# Nanobody replacements at a helical site on a plasmid stabilization protein

The target was a plasmid stabilization system protein from the Parcubacteria group, possibly a single domain of it. The site was a largely helical surface near its N terminus, with both hydrophobic and charged side chains. All structures and binding outcomes described here were computed, and none was measured experimentally.

Target sequence: MDNVSKFVASLPEKDRLRIIETLAFIRGGQTSGLDIKKLKGYADIFRVRVGKYRIICRKQEPYRFIIIKVTHRNDTTYNF

Starting nanobody: EVQLVESGGGLVQAGGSLRLSCVASGISISNYANAWYRQPPGNERDWVATIVDDLTFYADSVKGRFTVSRDNAKNTLYLQMNSLEPEDTATYYCWDGDNRIWGQGTLVTVSS

Here is the predicted structure of the unmutated complex.
Amino acid sequence: MDNVSKFVASLPEKDRLRIIETLAFIRGGQTSGLDIKKLKGYADIFRVRVGKYRIICRKQEPYRFIIIKVTHRNDTTYNF
Amino acid sequence: EVQLVESGGGLVQAGGSLRLSCVASGISISNYANAWYRQPPGNERDWVATIVDDLTFYADSVKGRFTVSRDNAKNTLYLQMNSLEPEDTATYYCWDGDNRIWGQGTLVTVSS
Repeated sequence: MDNVSKFVASLPEKDRLRIIETLAFIRGGQTSGLDIKKLKGYADIFRVRVGKYRIICRKQEPYRFIIIKVTHRNDTTYNF
Repeated sequence: EVQLVESGGGLVQAGGSLRLSCVASGISISNYANAWYRQPPGNERDWVATIVDDLTFYADSVKGRFTVSRDNAKNTLYLQMNSLEPEDTATYYCWDGDNRIWGQGTLVTVSS
């Protein structure tokens, strides 16, 4: 947790709902409609853009992701 | 058959507490996202709380007062509602995001 839940809880409700919906899609492996890209230097780390935010996730199986982090889009820190 | 059944609603005084339950059958709620929504009389459905894996999220109107949780062994989603206010009066619905199904709803009435 708890950094993901704390960060998302600090957002305006509209942004929070967009992030939550995207988290549910990622968790369910339904990423084809998302702005998703693999991070350079990592075999299994992806980022998903949602407005001014990014969701960082790790691919576990062909159709399954684990949520690692949610940050502002301008955050350049990729500590995993 | 796939269904969600809410229970635990009723009449309660302002400041009181209620615990809602949503029992799923024919599906497992542990796999994806589950949520609580509520529909105040004469109004549109409003989001209340969501659980994705172990992550929980809340609408500003209920933050600090309501807690969503799941018991995977009982295939049950819960909503603990504390410090209830008249504005919390609504029919509360359980939602399963994977199967895109709603429960029948349970009425909560909060009197002043």

Residues are numbered sequentially along each chain, not by an antibody scheme. The starting binder met the target through CDR1, CDR2 and nearby framework residues. A script chose replacements in the binder, and each candidate was built from, and compared with, the best design so far.

## The CDR2 strand

Replacing Leu55 with Pro and Phe57 with Leu greatly reduced predicted binding. Leu55 had rested against target Val4, and Phe57 against target Val8, Ile20 and Leu23. The candidate could not be placed reliably on the target, so its new contacts were unknown. Proline may have distorted the backbone just as the hydrophobic patch lost its aromatic partner.

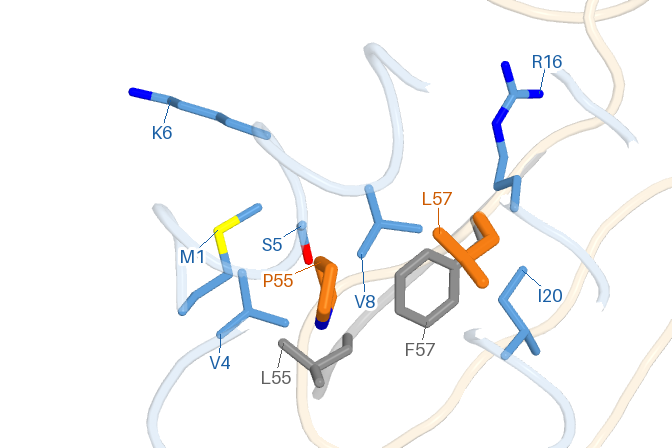
Leu55 to Pro and Phe57 to Leu, overlaid on the earlier pose near target Val4, Val8 and Ile20, with old side chains gray, new ones orange and target residues blue. In every panel, a dashed line is a polar contact in that particular model; only those that persist from model to model count as bonds in the text.

With Phe57 to Leu alone, predicted binding was weaker. The pose shifted, and Leu57 lay against target Val4 and Ser5 instead of Val8, Ile20 and Leu23. Binder Trp47 exchanged target Glu13 and Leu17 for Val8. Leucine is hydrophobic too, but apparently could not fill the space that the broad ring had occupied.

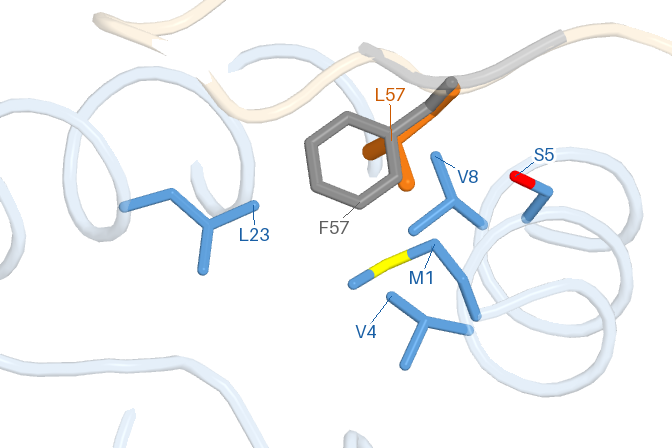
Phe57 to Leu near target Val4, Ser5, Val8 and Leu23, with the old binder overlaid on the new pose.

## The edges of the interface

Asn31 to Asp with Asn34 to Met left predicted binding essentially unchanged. Like the asparagine, Asp31 only grazed target Arg27, forming no salt bridge, and position 34 made no lasting contact in either form. Binder Ser30 gained a backbone hydrogen bond to Arg27, while binder Tyr32 lost target Gly28.

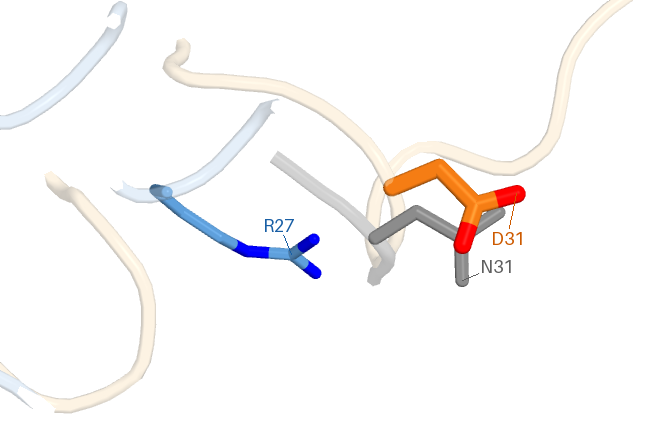
Asn31 to Asp, shown with target Arg27.

Predicted binding was reduced by Tyr58 to Gln with Arg100 to Met. Gln58 kept the backbone hydrogen bond to target Arg16, and Met100 lost only a marginal contact with target Phe25. These contacts did not explain the result.

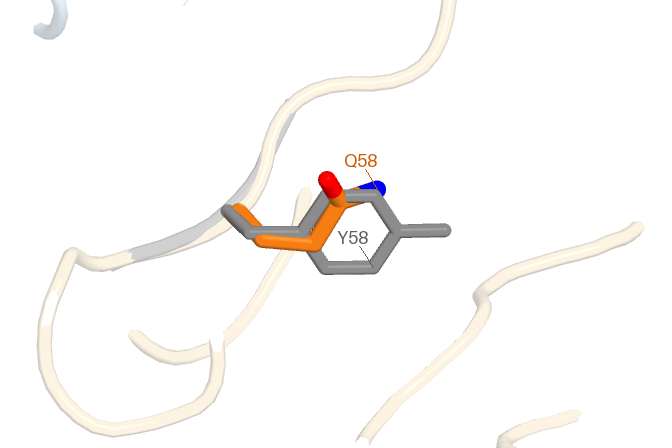
Tyr58 to Gln, with no target residue close enough to be drawn.

Asn31 to Phe with Asp98 to Asn improved predicted binding, and this candidate became the best design so far. Neither new side chain touched the target consistently, and binder Lys63 lost its hydrogen bond to the backbone of target Ala9. The gain had no evident source in the contacts and could not be assigned to either replacement.

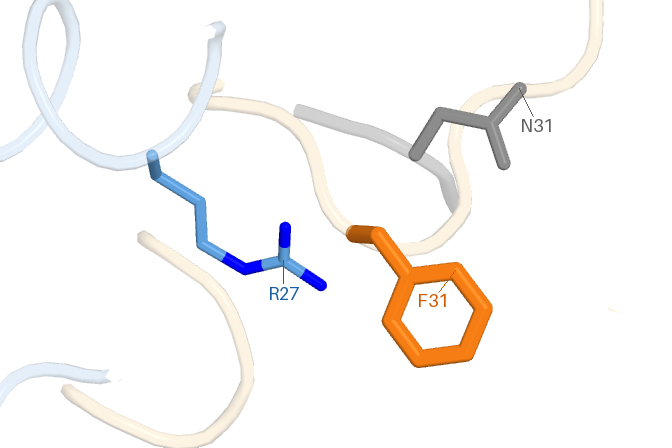
Asn31 to Phe, shown with target Arg27.

## The hydrophobic patch and its surroundings

The candidate carrying Thr50 to Asn and Phe57 to Pro had much weaker predicted binding. Asn50 still met target Ile20, but Pro57 lay against target Ser5, Val8 and Ala9 in a shifted pose, away from Ile20 and Leu23. Binder Asp54 gained a salt bridge with target Arg27, while binder Trp47 again lost target Glu13 and Leu17. The resemblance to the Leu57 candidate suggested that the phenyl ring helped hold the binder in position.

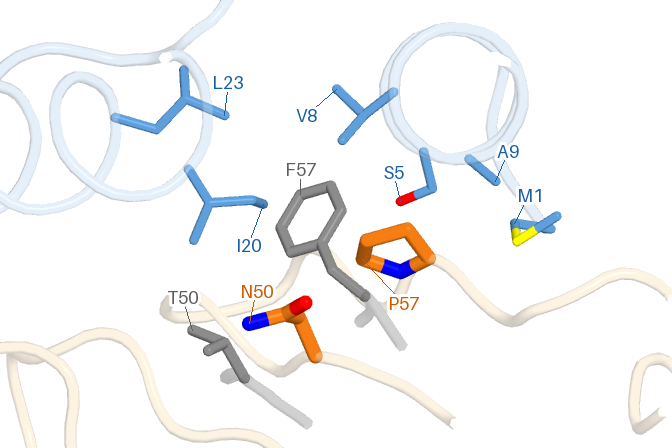
Thr50 to Asn and Phe57 to Pro, shown with target Ser5, Val8, Ala9, Ile20 and Leu23.

Phe57 to Tyr with Ala59 to Met also reduced predicted binding sharply. No dependable pose emerged. Tyrosine would bring a hydroxyl to the nonpolar patch that Phe57 had covered, and methionine would add bulk where Ala59 had just reached target Glu13 and Arg16. Either could have disturbed the fit.

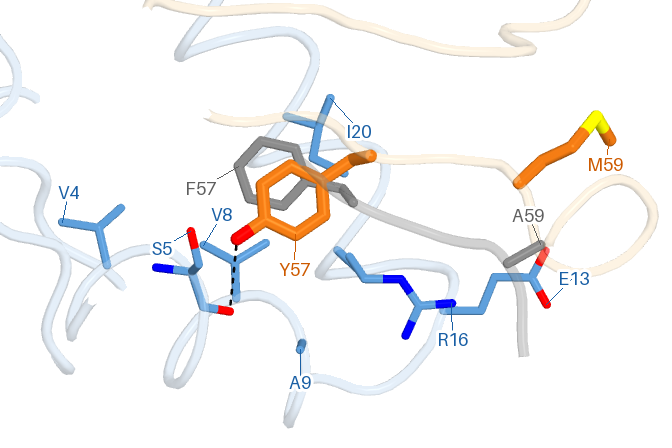
Phe57 to Tyr and Ala59 to Met, shown with target Val8, Glu13, Arg16 and Ile20.

After Phe31 to His and Thr56 to Ile, predicted binding was far weaker. Position 31 still had no persistent target contact, and Ile56 brushed target Ser5 as the threonine had. The contacts offered no reason for so large a loss.

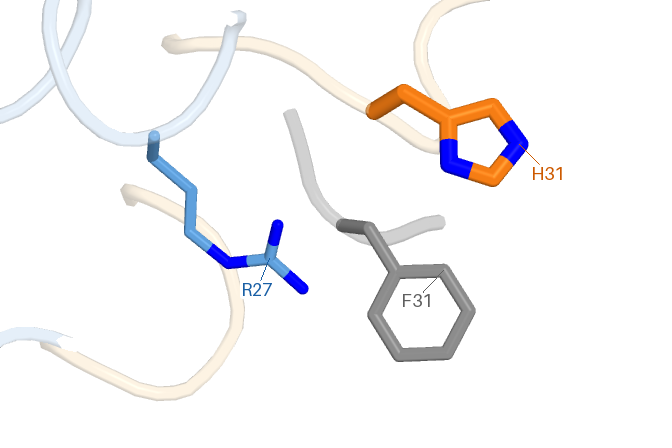
Phe31 to His, shown with target Arg27.

## The surface around target Ala24

Predicted binding was stronger with Val52 to Ile and Arg100 to Lys, and both were carried forward. Val52 had lain against target Arg27, whereas Ile52 also reached target Leu23 and Ala24. Lys100 gave up the faint contact with target Phe25, and binder Ala33 drew back from Ala24. The extra carbon of isoleucine plausibly filled a gap against the helix, although that replacement was not tested alone.

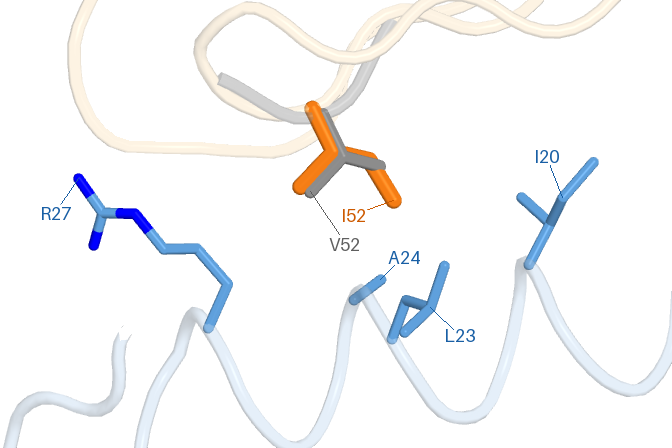
Val52 to Ile, shown with target Ile20, Leu23, Ala24 and Arg27.

Ser30 to Glu with Gly97 to Ile made no appreciable difference to predicted binding. Neither original residue had engaged the target steadily. Glu30 formed a backbone hydrogen bond to target Arg27, Ile97 settled against target Ala24, and binder Asn98 hydrogen bonded to target Gln30 and the Ala24 backbone. The added contacts brought no net benefit, and the candidate was not retained.

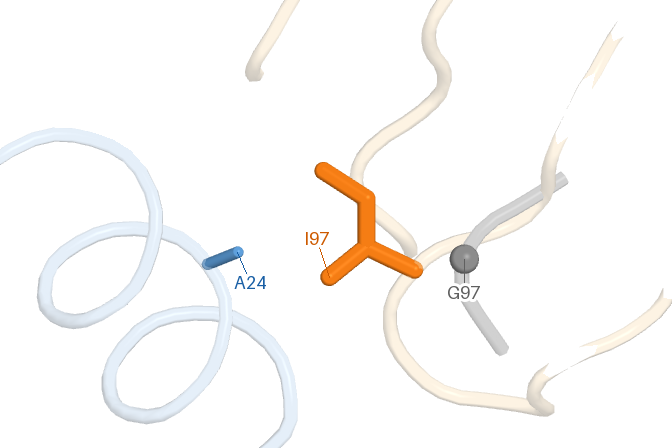
Gly97 to Ile, shown with target Ala24.

## CDR2 between target Arg16 and Arg27

Tyr58 to Pro caused a large reduction in predicted binding. The backbone hydrogen bond to target Arg16 disappeared, leaving only a glancing contact. Binder Trp47 also lost Arg16, and binder Asp60 lost its backbone hydrogen bond to target Glu13. Proline has no amide hydrogen and restricts the backbone, so it probably disrupted the geometry of this whole segment.

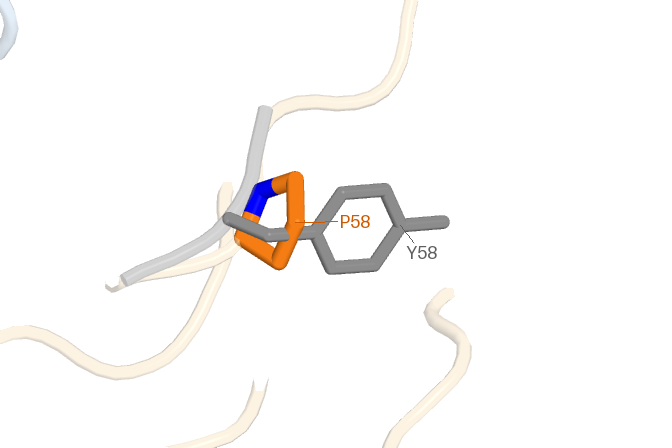
Tyr58 to Pro, with no target residue near enough to be drawn.

Together, Phe31 to Tyr and Ala59 to Ile weakened predicted binding. Position 31 exchanged a light touch on target Arg27 for one on target Arg64. Ile59 pressed against target Glu13, which Ala59 had only skimmed, while binder Trp47 lost its contact and binder Asp60 its hydrogen bond with that residue. As with Met59, a larger side chain may have crowded its neighbors, but neither replacement was isolated.

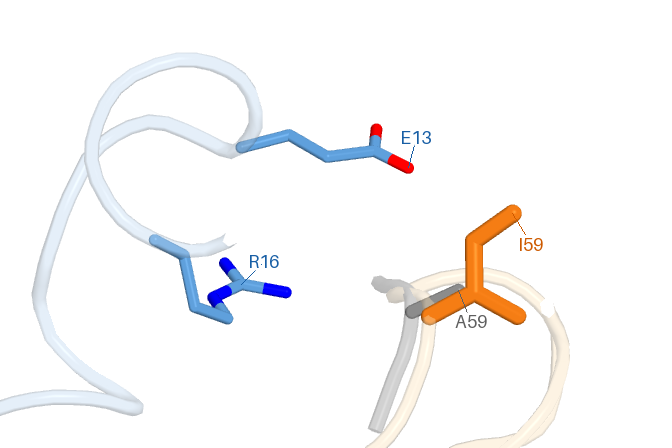
Ala59 to Ile, shown with target Glu13 and Arg16.

Predicted binding was greatly reduced for Leu55 to Ile with Phe57 to Met. Ile55 touched target Asp2 and Ser5 in addition to Val4, and Met57 reached the same Val8, Ile20 and Leu23 as the phenylalanine. However, binder Tyr58 lost its hydrogen bond to target Arg16, binder Trp47 lost target Glu13, and binder Ile52 lost target Ala24, which binder Ala33 and Trp95 now contacted. A flexible methionine may have reached the patch without bracing the strand as the ring did.

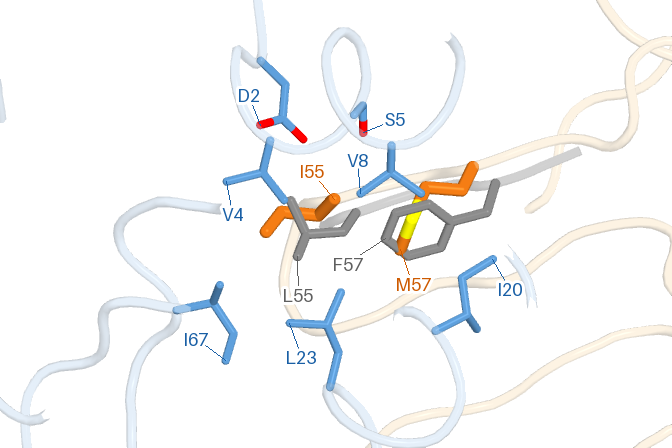
Leu55 to Ile and Phe57 to Met, shown with target Asp2, Val4, Ser5, Val8, Ile20 and Leu23.

Asp53 to Tyr with Leu55 to Ile likewise gave much weaker predicted binding. Tyr53 still lay against target Arg27 but could not form the aspartate's salt bridge. The pose moved, and Ile55 left target Val4, making only slight contact with target Asp2 and Ser5. Both the lost charge pair and the altered branching at position 55 could have contributed.

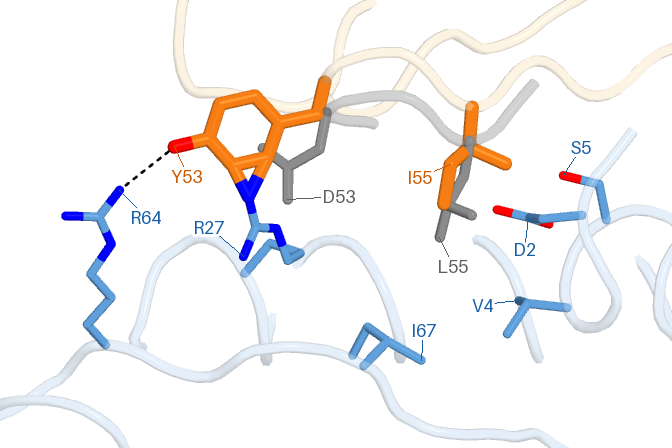
Asp53 to Tyr and Leu55 to Ile, shown with target Asp2, Val4, Ser5 and Arg27.

Replacing both Asp53 and Tyr58 with Glu reduced predicted binding. The salt bridge from position 53 to target Arg27 survived, as did the backbone hydrogen bond from position 58 to target Arg16, so the contacts left the loss unexplained. Since the Gln58 candidate had behaved similarly, the tyrosine ring may have supported the binder's own structure.

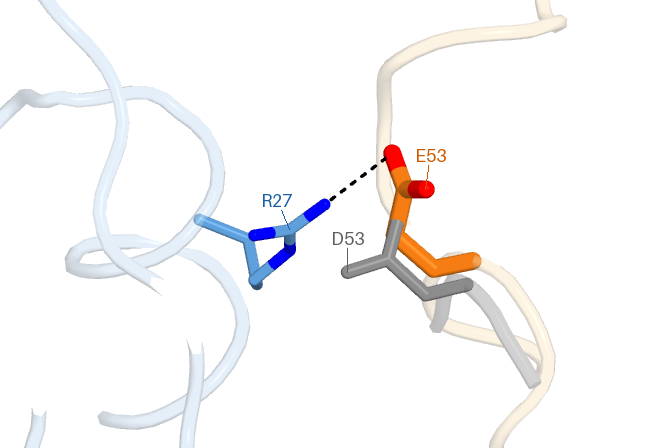
Asp53 to Glu, shown with target Arg27.

## CDR1 along the target helix

With Ser30 to Glu alone, predicted binding was about the same, and the replacement was not kept. Glu30 formed a salt bridge with target Arg27, where the serine had made no regular contact. That arginine was already paired with binder Asp53, and another charge pair at the rim may have barely repaid the cost of shedding water.

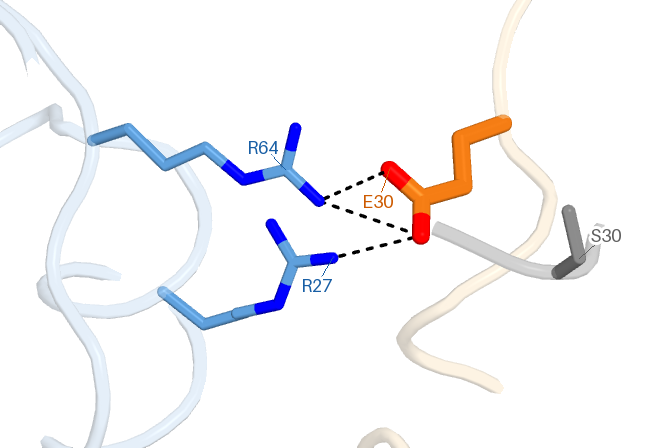
Ser30 to Glu near target Arg27 and Arg64, with the old binder overlaid on the new pose.

Ala33 to Tyr improved predicted binding, giving a new best design so far. Ala33 had scarcely reached target Ala24, whereas Tyr33 lay firmly against it, and binder Ile52 gained contact with target Ile20. The small side chain of Ala24 probably left room for a ring to cover the helix surface.

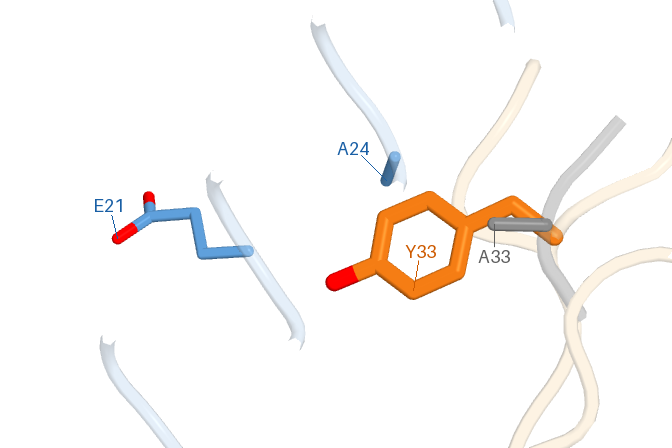
Ala33 to Tyr, shown with target Glu21 and Ala24.

Tyr32 to Arg resulted in weaker predicted binding. The tyrosine had rested on target Arg27 and Gly28, but Arg32 kept no stable contact. A flat ring suits the exposed backbone at a glycine, whereas a flexible, positive side chain was probably disfavored beside Arg27.

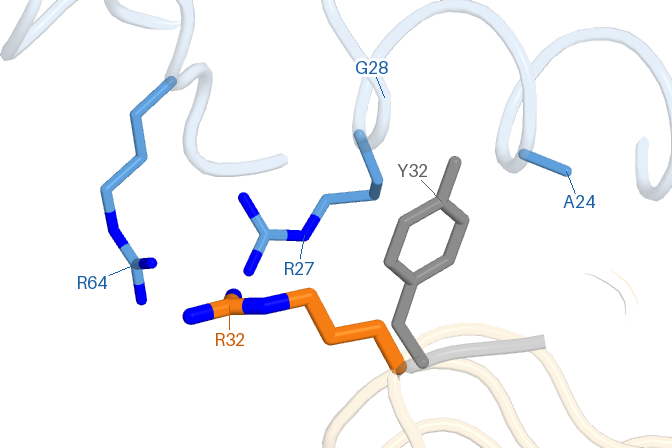
Tyr32 to Arg, shown with target Ala24, Arg27, Gly28 and Arg64.

## The interface as a whole

The best design overall carried Asn31 to Phe, Ala33 to Tyr, Val52 to Ile, Asp98 to Asn and Arg100 to Lys. Its predicted binding was much stronger than that of the starting nanobody, and its interface was modelled with confidence.

Final nanobody: EVQLVESGGGLVQAGGSLRLSCVASGISISFYYNAWYRQPPGNERDWVATIIDDLTFYADSVKGRFTVSRDNAKNTLYLQMNSLEPEDTATYYCWDGNNKIWGQGTLVTVSS

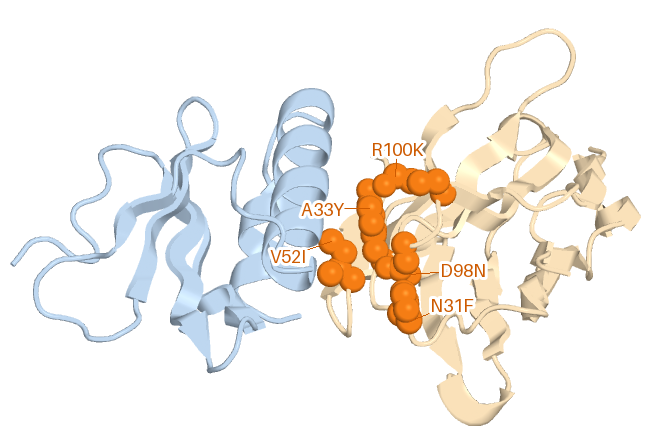
The final complex, with the target pale blue, the binder pale orange and side chains that differ from the start as orange spheres.

The predictions favored close hydrophobic and aromatic coverage of the target's helices. Binder Phe57 covered target Val8, Ile20 and Leu23, with binder Leu55 beside it on target Val4. Binder Ile52 spanned target Ile20, Leu23, Ala24 and Arg27, binder Tyr33 covered Ala24, and binder Tyr32 lay over Arg27 and Gly28. Binder Thr50 and Trp47 also met Ile20, with the tryptophan, which was never replaced, extending to target Glu13, Arg16 and Leu17.

Polar contacts flanked this core. The favored arrangement paired binder Asp53 with target Arg27, and binder Asp60 and the Tyr58 backbone with target Arg16. Binder Phe31, Asn98 and Lys100 arrived in paired replacements and had no clear role at the interface.

The predictions disfavored proline in the CDR2 strand, a positive charge at binder position 32, and every candidate that replaced Phe57 or Tyr58. Candidates that altered Asp53 or Leu55, or enlarged Ala59, also had weaker predicted binding, though always alongside another replacement. Extra polar contacts at the rim gave no predicted gain, whereas a closer fit around target Ala24, with the CDR2 contacts preserved, was favored.